Substitutions in a minibinder against PhnB

The target is the PhnB protein from Alphaproteobacteria.

Target sequence: MRAAPFLYFNGDCESALQFYQACGLGKIVELRRIEGTPLAERDGPAWNQKVLFSRFEGPGLRLCASDGADSEPMKGCAIFLEADDAGTAEKLFDALSAGGRITVAFKKQFWGDHYGNFTDKFGVQWAVGSAVKASE

Starting binder sequence: GNEGEVERAFRKTMEFLAASAEWMEKNIEPDTSRESAEGIAHTLVYHYTKGMVLSRKDRREIDEEMEAIVDELMELLAQ

Co-folded model of the target and the binder:
Amino acid sequence: MRAAPFLYFNGDCESALQFYQACGLGKIVELRRIEGTPLAERDGPAWNQKVLFSRFEGPGLRLCASDGADSEPMKGCAIFLEADDAGTAEKLFDALSAGGRITVAFKKQFWGDHYGNFTDKFGVQWAVGSAVKASE
Amino acid sequence: GNEGEVERAFRKTMEFLAASAEWMEKNIEPDTSRESAEGIAHTLVYHYTKGMVLSRKDRREIDEEMEAIVDELMELLAQ
């Protein structure tokens, strides 16, 4: 059994997933359009090329995502990426946070780990970290 | 009043489910994974019901209603 967050976008789903792919998180492995569905009838032709359903897969990350005219801003949830080392974590943080809003700047935190968090330019919240084991 | 509004919403939901089942039957190949088929059904129902539900209604029972609607759609598709 495997879990995947399901992300509901308001028209930016494909752009968000392409951005995550460009950041090195994985690949879009399935993408289906709203066109021809009963949702297209409800929402009109501007939604035809938007995403009905998609799957994104990468090392340690699986996402499902869609677009809806009814979608609300994402709140109360973040995807936590734990990288193998601080350099990898920093590169991911810098790439994913580009154009977004940083809440906690990426640095070695008081508990010893490298960590930062932000809302990306598509409204998805992320935390990115790397465990730095205590000297013991 | 309220009962007429509920009955109309229910009939629109049934029409949507039937149209969604027909669309899935036509467009989704029989060998599509269960995960993908359930994900597509979920998306159809989620966005329909989210757009229909009054914005001020509490979320207390919405998840159960959505799950029941998805189960109904999947049952229709299994026929």

All structures and binding outcomes here are computed predictions, and none has been checked by experiment.

Trial 1 makes L44D and R59K in the starting binder, our first template, and predicted affinity is reduced. L44, on helix 2, rests against target L39 and L52, while R59 has no stable contact. The variant cannot be placed reliably on the target, probably because a carboxylate is costly to bury between leucines.

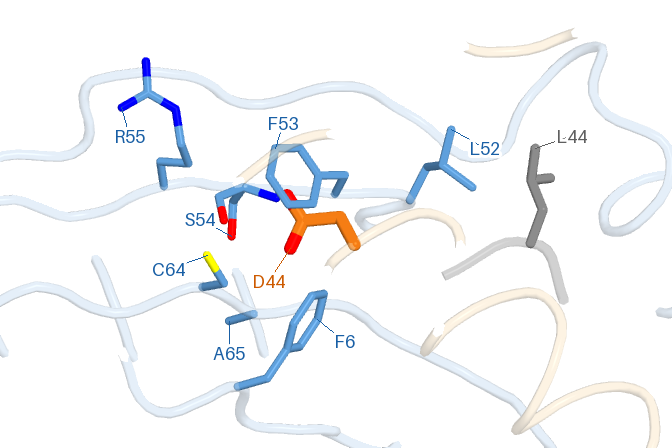
L44D overlaid on the template's pose near target L52 and F53, with the old side chain gray, the new one orange and target residues blue. Each close-up shows one of several predicted models, with close polar atoms joined by dashes; the text follows the consensus of the predictions, so the two can differ.

Trial 2 pairs F16L with R59H, and the predicted consequence for complex formation is a loss. F16, on helix 1, covers target P38 and L39. No convincing complex emerges, perhaps because leucine covers less of this nonpolar patch than a phenyl ring does.

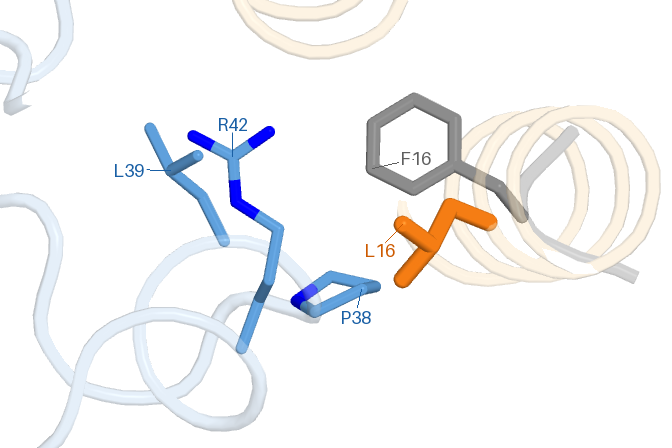
F16L beside target P38, L39 and R42.

With T43M and K50Y in trial 3, the binder is expected to bind less strongly. T43 touches target L52 and hydrogen-bonds to its backbone, while the loop residue K50 forms a salt bridge with target E72. The variant's position is uncertain, but methionine lacks the hydroxyl and tyrosine the charge, so either could be responsible.

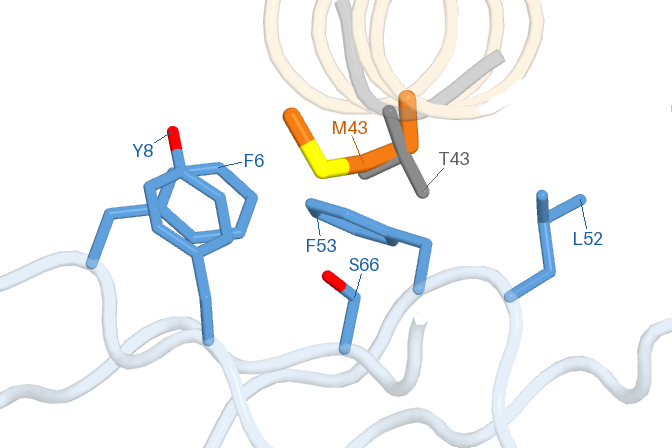
T43M among target F6, L52, F53 and S66.

After G39Y and H47Y in trial 4, predicted affinity falls. On helix 2, G39 grazes target F6 and F53, and H47 hydrogen-bonds to target S66, D70 and the backbone of D67. Tyrosine may be too bulky at either site, though there is no dependable model to show it.

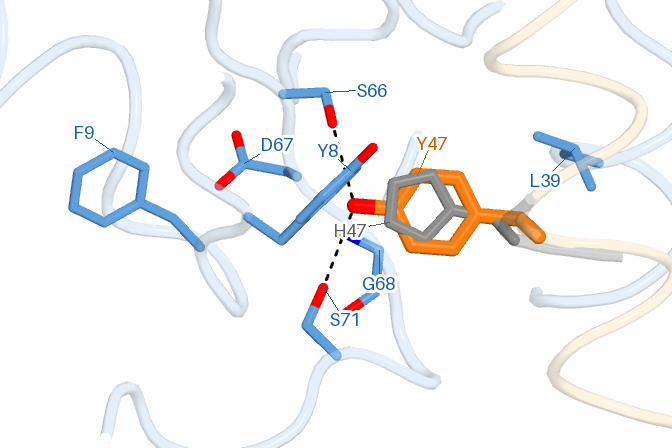
H47Y near target Y8, S66, D67 and G68.

Trial 5, S36M with T43D, brings a loss in predicted binding. S36, on helix 2, hydrogen-bonds to target E30 and R55, a role methionine is ill suited to fill. Aspartate would also put a charge beside target L52. Either may explain why no clear binding mode appears.

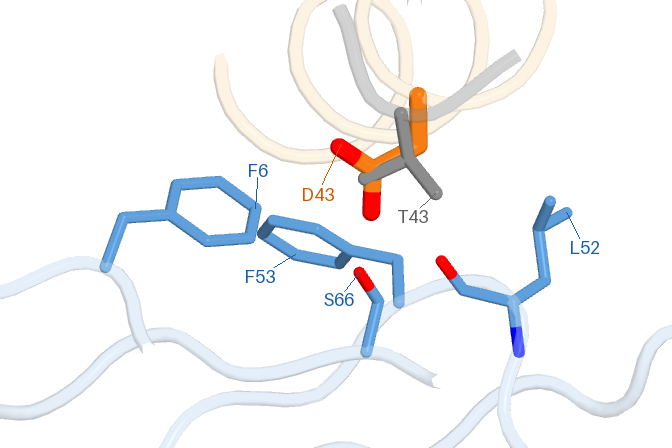
T43D facing target F6, L52, F53 and S66.

Given T43G and K50V in trial 6, the binder is predicted to hold the target less tightly. Glycine removes the side chain that meets target L52, and valine cannot form the salt bridge to target E72. The modelled arrangement is unreliable, and the two effects cannot be separated.

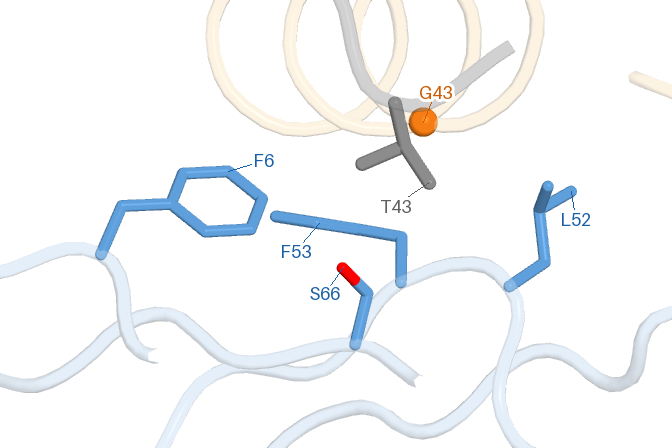
T43G with target F6, L52, F53 and S66.

In trial 7, E35N and L44P lower the computed affinity. Asparagine gives up the charge that pairs E35 with target R62. Proline replaces a packing leucine and probably distorts helix 2, since it cannot donate a backbone hydrogen bond. The variant finds no well-defined site.

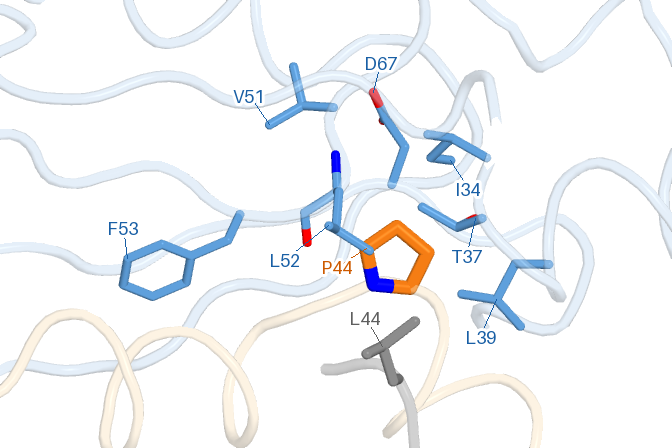
L44P overlaid on the template's pose near target L39, L52 and F53.

Trial 8 combines G39S and Y46N, which make little difference to predicted complex formation. S39 now meets target F53, but N46 loses the tyrosine's packing against target Y8, and binder H42 lets go of target F6 and Y8. Binder W23 trades target L52 for P38 and a hydrogen bond to the G36 backbone. Gains and losses may cancel, and the template stays.

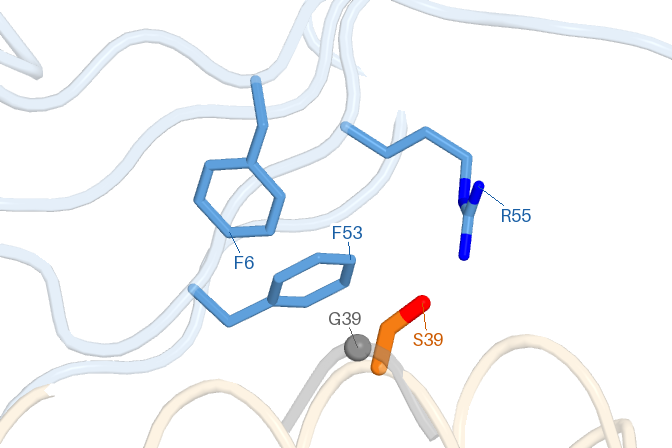
G39S near target F6, F53 and R55.

With S20N and T32R in trial 9, binding is expected to weaken. S20, on helix 1, only brushes target P38, and the loop residue T32 only brushes target R32. Repulsion between the new arginine and the target's is plausible, but the complex is too uncertain to confirm it.

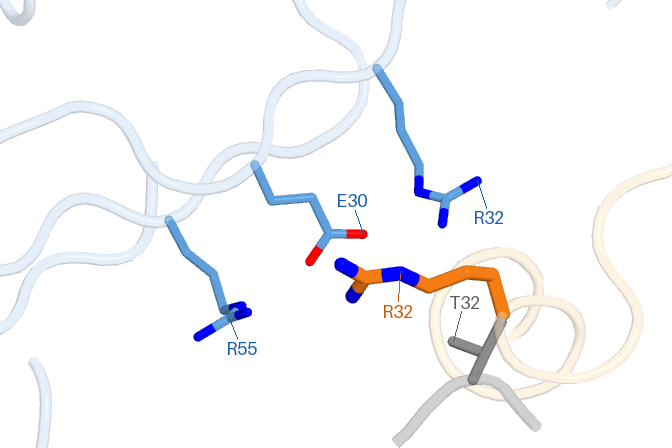
Binder T32R overlaid on the template's pose near target E30, R32 and R55.

After A19G and R59Y in trial 10, predicted affinity is essentially unchanged. Losing the methyl group loosens contact with target P38, while binder W23 gains contact with target G36, perhaps compensating. Position 59 stays off the interface, and neither substitution is kept.

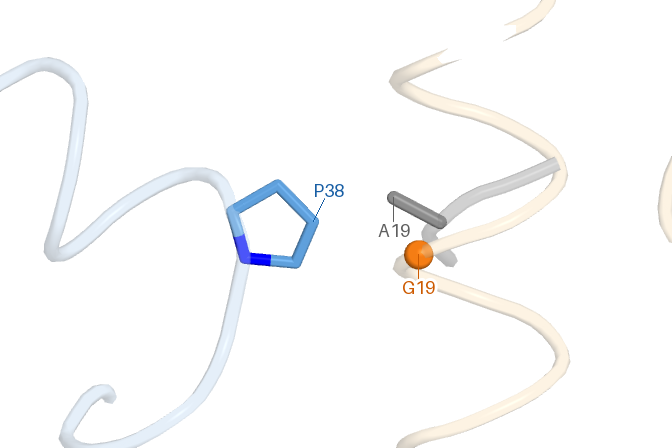
A19G beside target P38.

Trial 11, Y46H with A68R, brings a large gain in predicted binding. H46, on helix 2, keeps a ring against target Y8, which asparagine could not, while R68, on helix 3, has no lasting contact. Elsewhere, binder W23 adds packing against target P38 and a hydrogen bond to the G36 backbone, and the backbone of binder Y48 hydrogen-bonds to target R42. The smaller ring may let the binder settle better, though neither substitution is tested alone. This variant becomes the template.

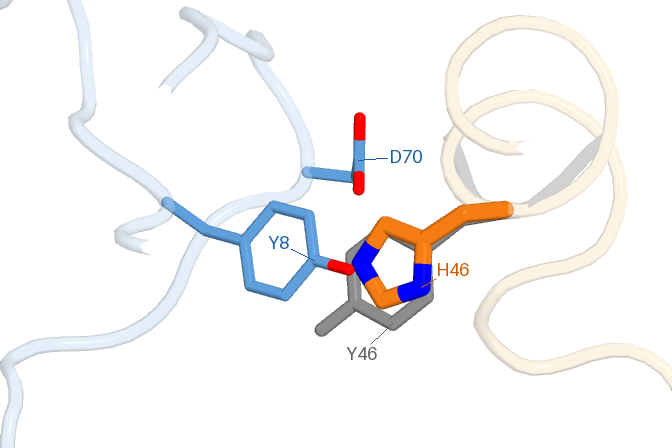
Y46H with target Y8 and D70.

If this template takes T43N and Y48E, as in trial 12, it is predicted to bind much less strongly. T43 by now only skims its target neighbours, whereas Y48 lies against target L39 and R42. Glutamate might pair with the arginine but cannot replace the ring's packing, and asparagine may be too polar beside target L52. No reliable complex results.

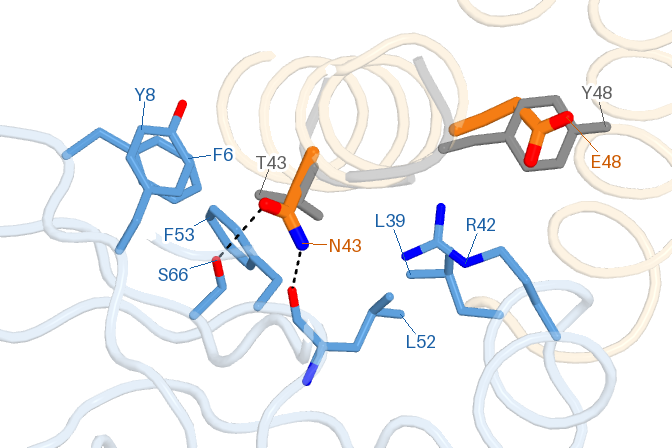
T43N and Y48E among target F6, L39, R42 and L52.

After I28L and T43A in trial 13, predicted affinity improves. Two marginal contacts become firmer: L28, in the loop before helix 2, with target R32, and A43 with target L52. A methyl group may suit this mostly nonpolar spot better than the larger, polar or absent side chains tried earlier, although each came with a second substitution. Both changes enter the template.

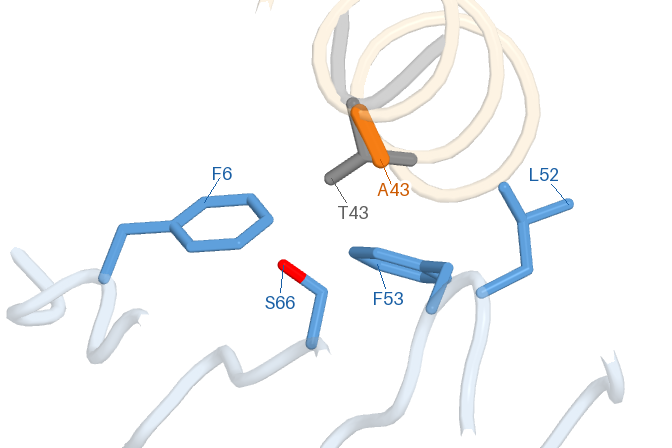
T43A facing target F6, L52, F53 and S66.

Trial 14 introduces A19Y and I40R, with a large predicted loss in complex formation. A19 sits against target P38, where tyrosine may not fit. I40, on helix 2, lies on target R32 and F53, where another positive charge is probably unwelcome. The variant has no trustworthy placement.

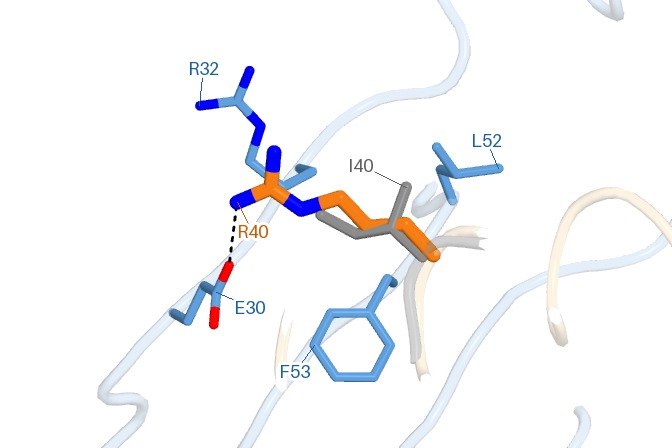
I40R near target E30, R32, L52 and F53.

With T32I and E65I in trial 15, the binder is expected to bind more strongly. Binder I32 grazes target R32 as threonine did, I65 on helix 3 has no stable contact, and L28 loses its packing against target R32. The contacts do not explain the gain. Both substitutions are carried forward.

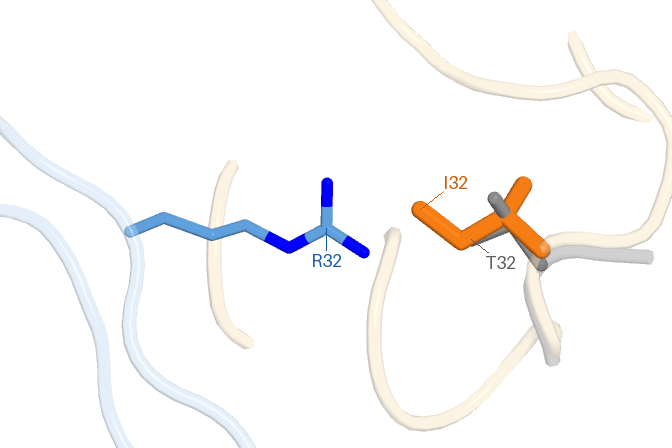
Binder T32I beside target R32.

After N2L and G51S in trial 16, computed affinity drops sharply. Position 2 remains off the interface. S51, in the loop after helix 2, gains a hydrogen bond to target R42, and binder E35 meets target R55, but Y48 loses its packing against target L39. An added hydrogen bond does not guarantee a better interface.

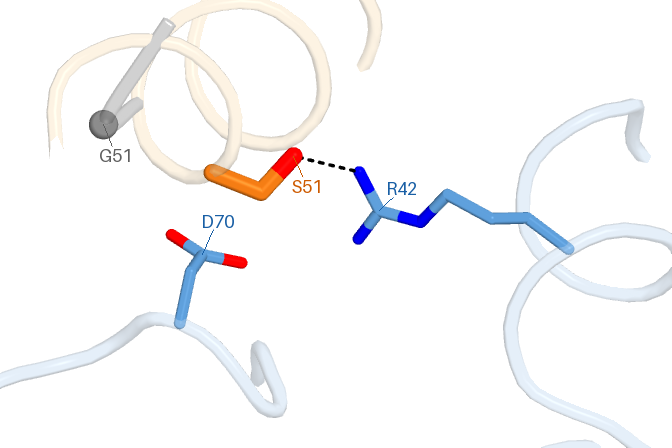
G51S near target R42 and D70.

Trial 17, D58Q with E67K, makes no appreciable difference to predicted binding. Both positions lie on helix 3 and engage no target residue before or after, which may be why the charge changes are tolerated. The template is retained.

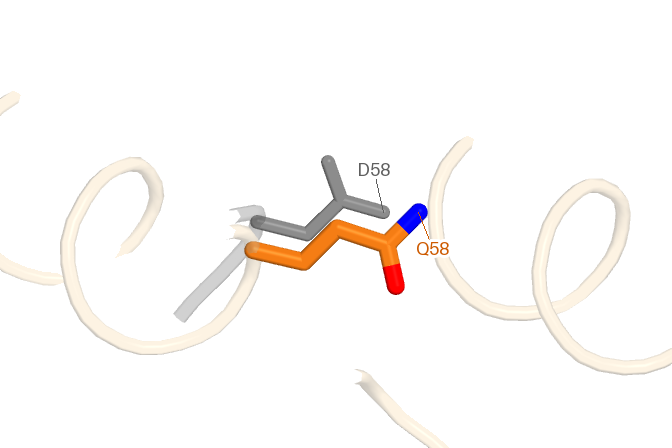
D58Q, with no target residue close enough to draw.

Given P30A and G51S in trial 18, the binder is predicted to bind less strongly. Neither loop position holds a target contact, but binder E29 now lies near the like-charged target E30. Proline and glycine may help shape their loops. Both variants containing G51S fare worse, which casts suspicion on it without isolating it.

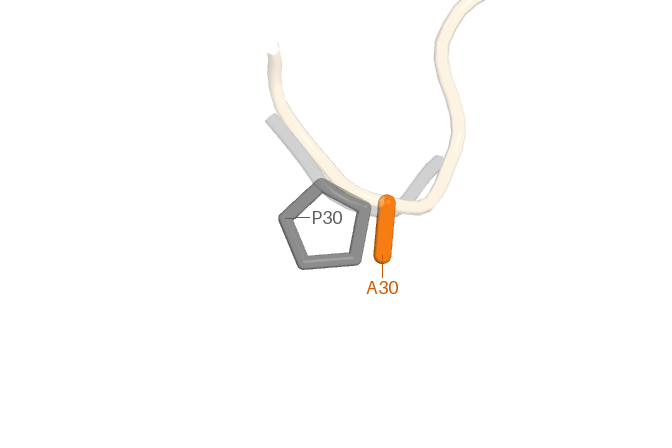
P30A, with no target residue near enough to show.

After S36M and L44I in trial 19, predicted affinity is greatly reduced. M36 leans on target E30 and F53 but loses serine's hydrogen bond to E30. I44 scarcely reaches target L39 and L52, suggesting that leucine's shape matters as well as its hydrophobicity. Binder W23 and H47 also lose packing against target L52 and D70, respectively.

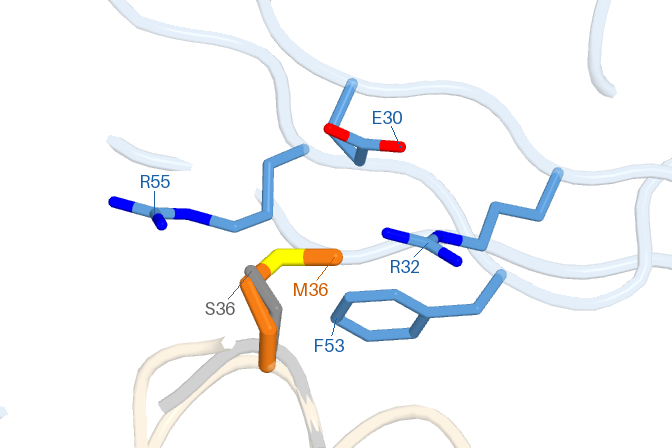
S36M among target E30, R32, F53 and R55.

The best design is the template from trial 15, which carries I28L, T32I, T43A, Y46H, E65I and A68R and is predicted to bind far better than the starting binder.

Final sequence: GNEGEVERAFRKTMEFLAASAEWMEKNLEPDISRESAEGIAHALVHHYTKGMVLSRKDRREIDEIMERIVDELMELLAQ

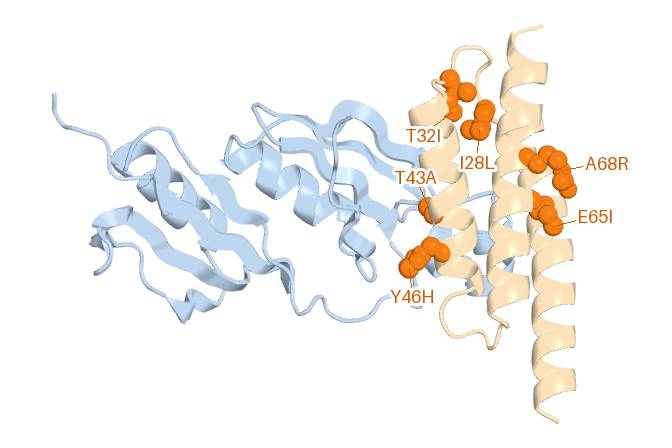
The final complex, with the target pale blue, the binder pale orange and the side chains that differ from the start as orange spheres.

Against this target, the predictions favor a closely fitted nonpolar centre. Binder F16, W23, L44 and Y48 cover the patch formed by target P38, L39 and L52, while I40 lies on target R32 and F53. Small side chains appear to suit binder positions 19 and 43, particularly alanine at 43, and histidines at 42 and 46 meet target Y8.

Around that centre, they favor matched polar partners: binder H47 with target S66, D67 and D70, binder S36 with target E30, and salt bridges from binder E29, E35 and K50 to target R32, R62 and E72, respectively.

They disfavor charge at binder positions 40, 43, 44 and 48, arginine at 32, bulky replacements at 19, 36, 39, 43 and 47, and the loss of F16, L44, K50 or G51. Because every substitution comes paired with another, these preferences for individual positions remain inferences.